The surface this binder covers belongs to an FHA domain-containing protein from Planctomycetia. It is built mostly from strand residues, with a few from neighbouring loops, and it sets greasy side chains beside positively charged arginines. FHA domains are best known for recognising phosphothreonine. The binder is a nanobody of 121 residues that reaches the target with its three variable loops, CDR1, CDR2 and CDR3. Every structure and every outcome below was computed by a model, not measured at a bench, so whether any of these designs really binds is unknown. Residues are numbered sequentially along each chain as shown.

Target sequence: MLAKLIPLNDGPAITITRDVTVVGRKKGLCDLFIDHPSVSKLHCIVARTDGLLFIRDLGSTNGTKVNGQRVLRGAILPGDELAFAKVKYKVFLGPDDPSPRPEEIDHDERTECNLPATPPPDSGEFYFIEDDDD
Starting binder sequence: QVQLVESGGRLVQTGGSLRLSCAASGDTLLILIDGWFRQAPGKEREFVAAINDFIQKTYYADSVAGRFTISRDNAKNTVALQMNSLKPEDTAIYYCAASLGLDYRGEYDYWGQGTQVTVSS

Co-folded model of the target and the binder:
């Protein structure tokens, strides 16, 4: 399985190569470092298992969202939008490819969330800035 | 640093039930798998049960399948092992364990001190 996070803004695509990827703003604790003040020091885990991507929010201040909806954990489908706070990616999942390419596959499959999602209201436009107390 | 503390081990009669609990403290956010192992006197430690709550899967040794149930309470950060239809062969020190990896058959990174379960005839 080839797994990529393709930024909706500027930036390079990120290939998820590890079985477990810790995402956050604190170098030394994270495998994927996101230098954005809205991202928590330890924000989310992304796991490659059973041919899928799974996520688990680590109690982040501004949340992890799938297709605009705040989730605690769940499976990720091809073409889903994954956000760590304000930082947004389009998810590419495809067969292994020796020459990774930009996302060209669009799927209608939905992310199955294994927890009851209680999405916050869209008034979640406010984001808290995480302090770095290292 | 993660600390695991088991409780609930005691003497029970054959056919009885017992519930073990494991409380986790410290830097527990990155734990992906919780497990239970046991060791009878003079025997090697053996796998009993595991839960990967991240993907909501549970795993059991053949010797306990259908009799034991592992569960996790994320709010209390505890893992439980419900043991029913107990047999003398279930007599052992029971250990909880935690793994930072995704394979329940892999190595476990943290271990509790153990709790004694004794099943009498």
């Amino acid at each position: 399985m080839l797994a990529k996070l393709i930024p909706l803004n500027d930036g390079p695509a990120i290939t998820i190569t590890r079985d477990v990827t810790v995402v956050g703003r604190k170098k030394g604790l994270c495998d994927l470092f996101i230098d954005h003040p809205s991202v928590s020091k330890l924000h989310c885990i992304v796991a490659r298992t059973d041919g899928l991507l799974f996520i688990r929010d680590l109690g982040s201040t501004n949340g992890t969202k799938v297709n605009g909806q705040r989730v605690l954990r769940g499976a990720i489908l091809p073409g889903d939008e994954l956000a760590f706070a304000k930082v947004k990616y389009k998810v590419f999942l495809g067969p292994d490819d020796p020459s990774p390419r930009p996302e060209e596959i669009d799927h209608d499959e939905r992310t199955e969330c294994n927890l009851p999602a209680t999405p916050p209201p869209d008034s979640g436009e406010f984001y808290f800035i995480e302090d770095d107390d290292d | 640093q993660v600390q695991l503390v088991e409780s609930g081990g005691r003497l029970v009669q054959t056919g009885g039930s017992l519930r073990l609990s494991c409380a986790a403290s410290g830097d527990t956010l990155l734990i992906l798998i919780d497990g239970w192992f046991r060791q009878a006197p003079g025997k090697e430690r053996e796998f009993v049960a595991a839960i990967n709550d991240f993907i909501q899967k549970t795993y059991y040794a053949d010797s306990v399948a259908g009799r034991f149930t592992i569960s996790r309470d994320n709010a209390k950060n505890t893992v439980a092992l419900q043991m029913n239809s107990l047999k003398p062969e279930d007599t052992a020190i029971y250990y909880c364990a935690a793994s930072l990896g995704l394979d329940y058959r892999g190595e476990y990174d943290y271990w509790g001190q153990g709790t004694q379960v004794t099943v009498s005839s």

In the starting model, CDR1 placed binder Leu30 against target Val22 and Ile45, and binder Leu32 against target Val20. The backbones of binder Leu29 and Ile31 hydrogen-bonded to target Arg56. In CDR2, binder Phe54 lay over target Ala47, Phe54, Ile55 and Arg56, while binder Ile55 touched target Thr49 and Phe54. Binder Asp53 and Lys57 formed salt bridges with target Arg73 and Asp50 respectively. In CDR3, binder Leu102 covered target Asp19, Val20 and Ala47.

The first mutant carried two substitutions, Leu32 to Ile in CDR1 and Gln56 to Tyr in CDR2. Together they were expected to help greatly, and the pair became the incumbent. Ile32 moved its contact from target Val20 to Ile45. Gln56 had held no lasting contact, whereas Tyr56 lay against target Arg73 and hydrogen-bonded to it. An aromatic ring with a hydroxyl can plausibly do both, but the gain belongs to the pair, since neither change was modelled alone.

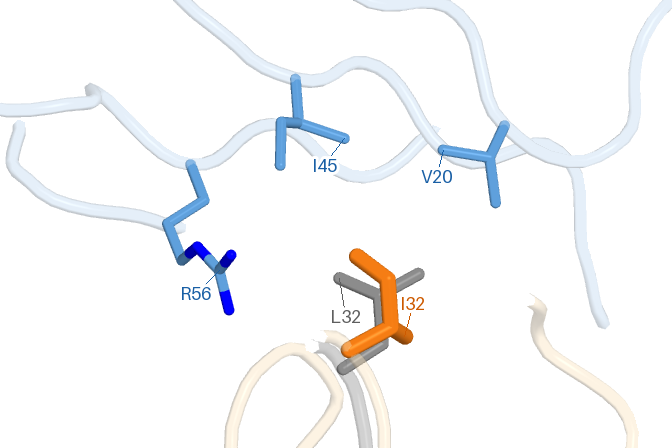
Binder Leu32 to Ile near target Val20, Ile45 and Arg56, with the old side chain gray, the new one orange and the target's residues blue. Each close-up shows one of several predicted models, with close polar atoms joined by dashes; a bond that most other predictions lack is treated as absent in the text.

Next came a single substitution in CDR1, Leu30 to Tyr. It was expected to hurt greatly, so the incumbent stood. Leu30 had rested against target Val22 and Ile45; for Tyr30 the model gave no placement that could be trusted. Tyrosine is larger and more polar than leucine, which may suit this greasy spot poorly.

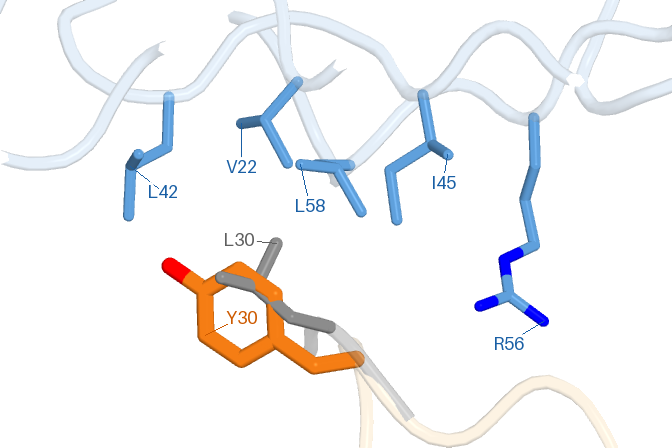
Binder Leu30 to Tyr, shown with target Val22, Leu42, Ile45, Arg56 and Leu58.

In CDR2, Phe54 to Leu was expected to help, and this mutant became the new incumbent. The contacts alone do not explain why. Phe54 had covered target Ile45, Ala47, Phe54, Ile55 and Arg56, while Leu54 kept only Phe54 and Arg56. Binder Ile32 also lost Ile45, and binder Ile55 lost Thr49. Perhaps the ring was simply bulkier than this position prefers.

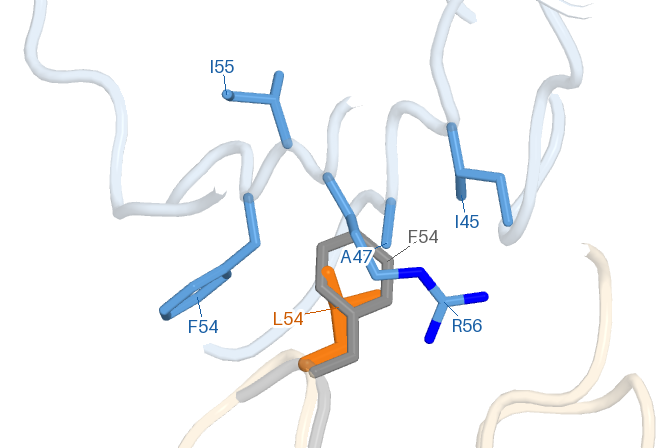
Binder Phe54 to Leu beside target Ile45, Ala47, Phe54, Ile55 and Arg56.

Asp53 to Gln, also in CDR2, was expected to hurt greatly and was not carried forward. Asp53 had paired with target Arg73 through a salt bridge, and its backbone had hydrogen-bonded to the same residue. Gln53 made only marginal contact with target Arg56 and Arg73. Glutamine is similar in character but has no charge, so the lost salt bridge is a likely reason. A new contact between binder Leu30 and target Leu58 did not make up for it.

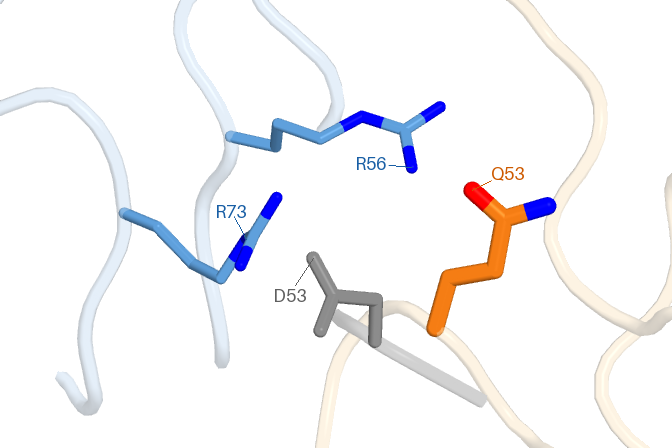
Binder Asp53 to Gln, with target Arg56 and Arg73.

A triple mutant combined Leu54 to Gln in CDR2 with Leu100 to Pro and Leu102 to Val in CDR3. It was expected to hurt greatly, leaving the incumbent in place. Leu54 had lain against target Phe54 and Arg56, Leu102 against Asp19, Val20 and Ala47, and Leu100 had only grazed Val20. None of the replacements was placed reliably. Putting a polar amide among greasy residues is one plausible cause, but the three changes cannot be separated.

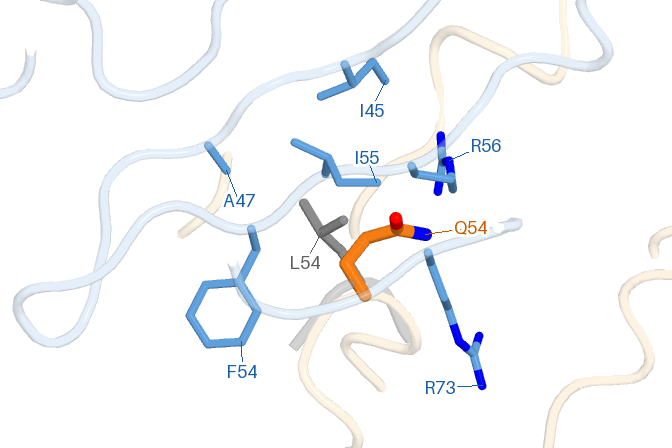
Binder Leu54 to Gln, laid onto the earlier design's pose, with target Ile45, Ala47, Phe54, Ile55, Arg56 and Arg73.

Another triple mutant brought Ile31 to Leu and Ile32 to Val in CDR1 together with Asp53 to Pro in CDR2. It too was expected to hurt greatly, and the incumbent was kept. Before the change, the backbone of Ile31 bonded to target Arg56, Ile32 touched Val20, and Asp53 held Arg73. The model was unsure where all three new residues sat. Proline cannot replace aspartate's charge, which probably mattered, though the blame cannot be assigned to one substitution.

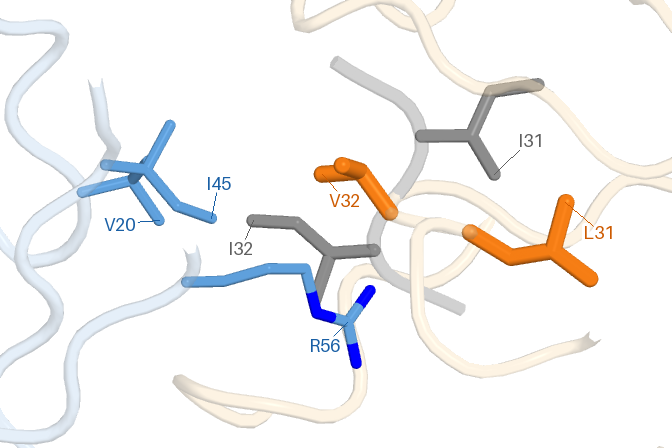
Binder Ile32 to Val and Ile31 to Leu near target Val20, Ile45 and Arg56.

The following mutant joined Leu29 to Lys in CDR1 with Leu54 to Ile and Tyr56 to Glu in CDR2. The set was expected to help and became the incumbent. Residue 29 kept its backbone bond to target Arg56, and the new lysine side chain added a hydrogen bond to the backbone of Leu58. Ile54 covered target Ile45, Ala47, Phe54, Ile55 and Arg56, more than Leu54 had. Glu56 exchanged tyrosine's hydrogen bond to Arg73 for a salt bridge, and binder Asp53 gained one with Arg56. Added negative charge facing arginines is a reasonable explanation, but the three substitutions share the credit.

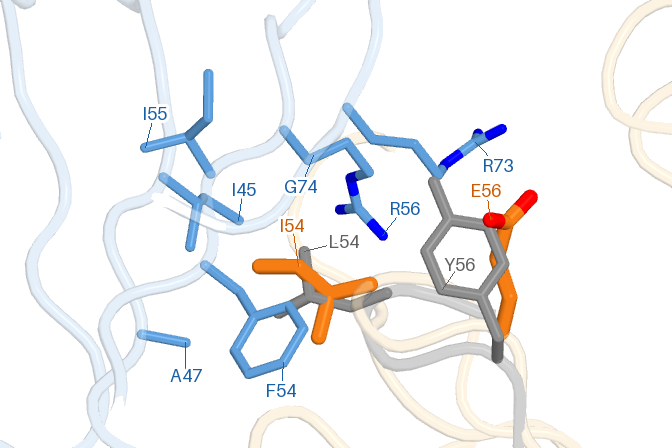
Binder Leu54 to Ile and Tyr56 to Glu, with target Ile45, Ala47, Phe54, Ile55, Arg56, Arg73 and Gly74.

Ile31 to Arg, Ile32 to Val and Ile54 to Thr were then modelled together. This mutant was expected to hurt greatly and was set aside. The incumbent's Ile54 had spanned five target residues, Ile32 had touched Val20, and the backbone of Ile31 had bonded to Arg56; no dependable position emerged for any replacement. Threonine is smaller and more polar than isoleucine, a poor match for greasy neighbours, yet the combination hides which change did the harm.

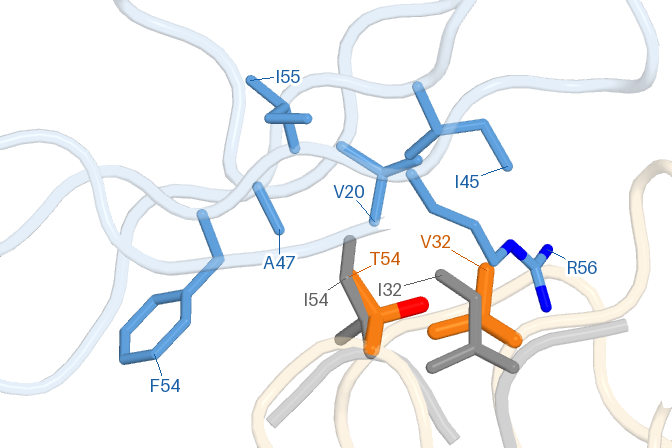
Binder Ile54 to Thr and Ile32 to Val around target Val20, Ile45, Ala47, Phe54, Ile55 and Arg56.

Ile31 to Arg returned, this time with Leu102 to Ile in CDR3. The mutant was expected neither to help nor to hurt noticeably, so the incumbent remained. Arg31 kept the bond to target Arg56, which comes from the backbone rather than the side chain. Ile102 held Asp19 and Ala47 but traded Val20 for Thr49. Binder Ile54 lost Ala47, and binder Arg72 came close to target Arg56, where like charges should repel. Leucine and isoleucine are close in size and greasiness, which fits so small a change.

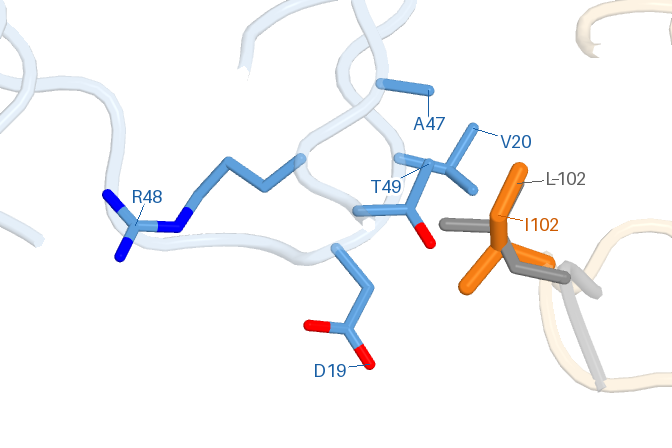
Binder Leu102 to Ile with target Asp19, Val20, Ala47, Arg48 and Thr49.

Leu30 to Ala, Ile55 to Trp and Leu100 to Arg spanned all three loops. Their mutant was expected to hurt greatly and was dropped. Leu30 had touched target Val22 and Ile45, Ile55 had touched Phe54, and Leu100 had barely met Val20. The model could not place the new residues with confidence. Alanine is probably too small to fill leucine's place, but the other two changes may have contributed.

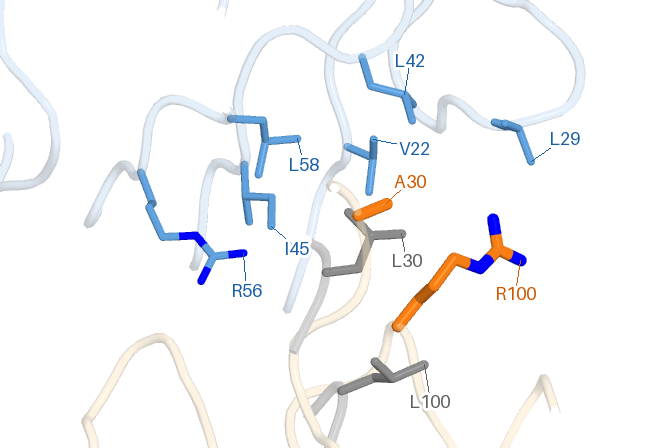
Binder Leu30 to Ala and Leu100 to Arg, with target Val22, Leu29, Leu42, Ile45, Arg56 and Leu58.

Ile54 to Phe, a lone substitution, was expected to hurt greatly, and the incumbent held its place. Phe54 touched the same five target residues as Ile54, so its own contacts do not account for the drop. Elsewhere, binder Asp53 lost its salt bridge with target Arg56, while Lys29 gained contact with Leu58. The larger ring may have disturbed its surroundings.

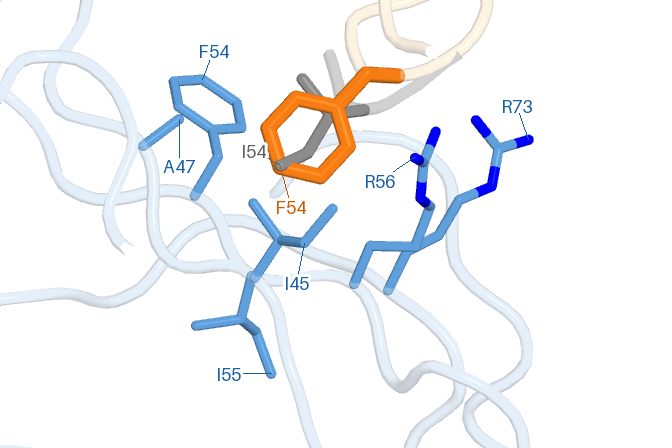
Binder Ile54 to Phe, with target Ile45, Ala47, Phe54, Ile55, Arg56 and Arg73.

Leu30 to Glu, again alone, was expected to hurt greatly and was not adopted. The leucine had rested against target Val22 and Ile45; the glutamate found no trustworthy position. A charged side chain is costly to bury beside greasy ones, which is the likely reason.

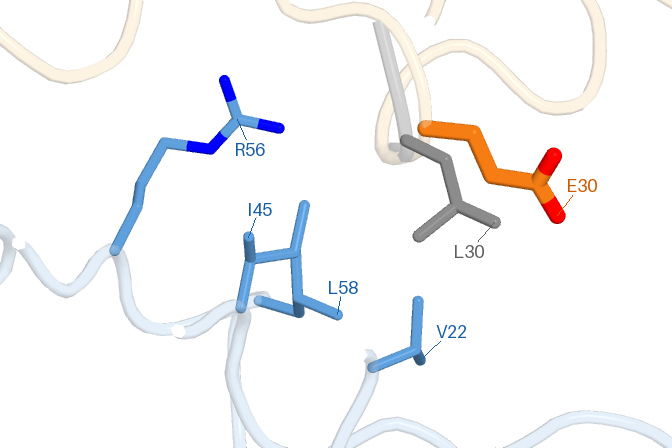
Binder Leu30 to Glu, laid onto the earlier design's pose, with target Val22, Ile45, Arg56 and Leu58.

Ile32 to Ser was paired with Asp53 to Trp. This mutant was expected to hurt greatly, and the incumbent was retained. Asp53 had been forming salt bridges with both target Arg56 and Arg73, and Ile32 had covered Val20. Neither new residue was placed with any certainty. Tryptophan has no charge to offer the arginines, a probable part of the loss, though serine's share is unknown.

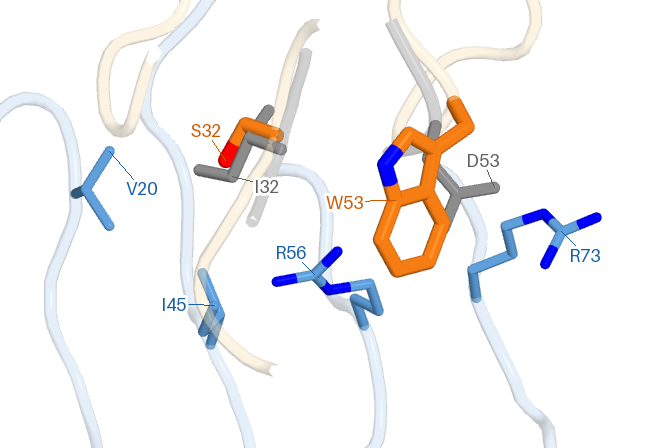
Binder Asp53 to Trp and Ile32 to Ser near target Val20, Ile45, Arg56 and Arg73.

Ile54 to Val came with Leu102 to Trp. The pair was expected to hurt greatly and went no further. Val54 kept only target Phe54 and Arg56, losing Ile45, Ala47 and Ile55. Trp102 held Val20 and Ala47 but exchanged Asp19 for Thr49, and binder Leu30 lost Ile45. Valine's smaller side chain would be expected to reach less, but tryptophan's bulk could equally be at fault.

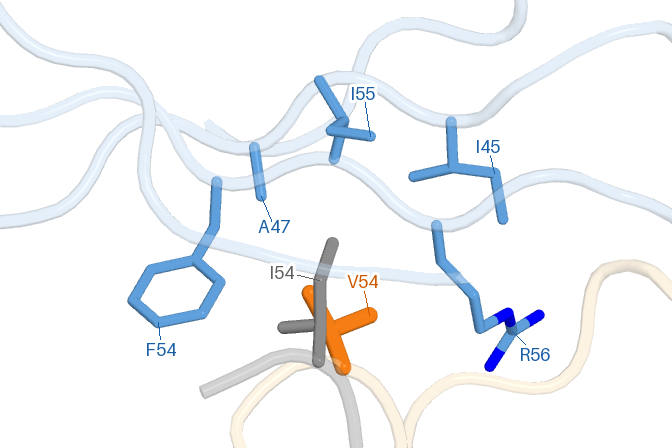
Binder Ile54 to Val beside target Ile45, Ala47, Phe54, Ile55 and Arg56.

Leu30 to Trp was expected to hurt greatly, and the incumbent was unchanged. Trp30 kept target Val22, lost Ile45 and touched Leu42 instead, while binder Lys29 gained contact with Leu58. Greasiness was preserved here, so size is the likelier problem.

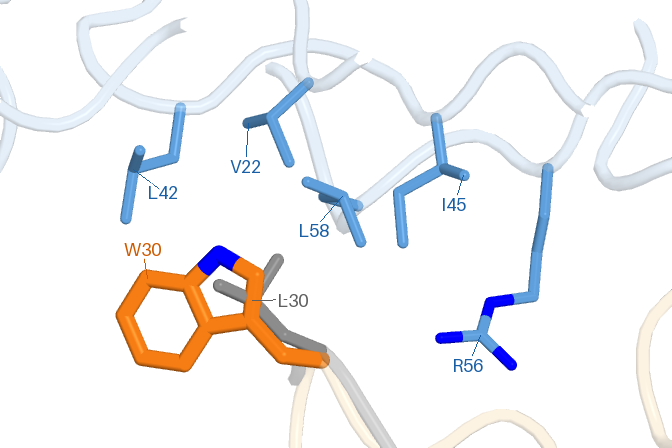
Binder Leu30 to Trp, with target Val22, Leu42, Ile45, Arg56 and Leu58.

The overall best was therefore the mutant that introduced Lys29, Ile54 and Glu56, and it also carries the earlier Ile32. It is expected to bind far better than the starting design.

Final binder sequence: QVQLVESGGRLVQTGGSLRLSCAASGDTKLIIIDGWFRQAPGKEREFVAAINDIIEKTYYADSVAGRFTISRDNAKNTVALQMNSLKPEDTAIYYCAASLGLDYRGEYDYWGQGTQVTVSS

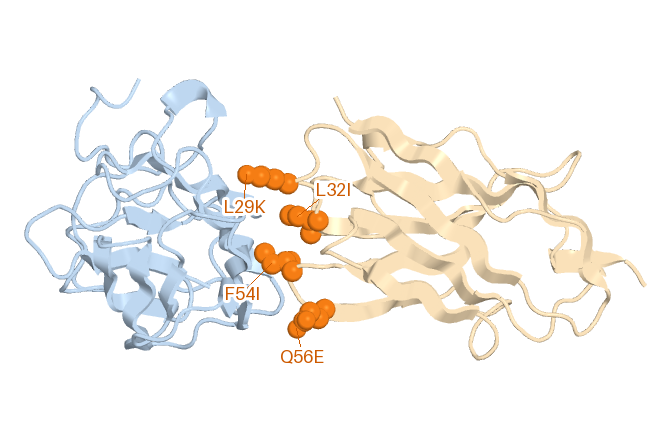
The whole final complex, target pale blue and binder pale orange, with the side chains that differ from the start as orange spheres.

Taken together, the predictions favor a binder that matches grease with grease and answers the arginines with negative charge. Position 30 wants leucine, against target Val22 and Ile45: tyrosine, glutamate and tryptophan each failed alone, and alanine failed in company. Position 54 wants a mid-sized, branched, greasy side chain. Leucine improved on phenylalanine, and phenylalanine was harmful when it replaced isoleucine; glutamine, threonine and valine fared badly only within combinations. Position 53 wants aspartate, facing target Arg73 and Arg56, since even glutamine was costly. Glutamate at 56 and lysine at 29 look favorable, but they arrived together with Ile54. Isoleucine at 32 likewise arrived with a partner, and valine and serine there appeared only in failing sets. Position 102 seems to accept leucine or isoleucine, while valine and tryptophan remain doubtful. Position 31 appears to tolerate arginine, as its contact runs through the backbone. Lys57, paired with target Asp50, was never varied. What to avoid, above all, is charge or extra bulk at position 30, an aromatic ring at 54, and the loss of the negative charge at 53.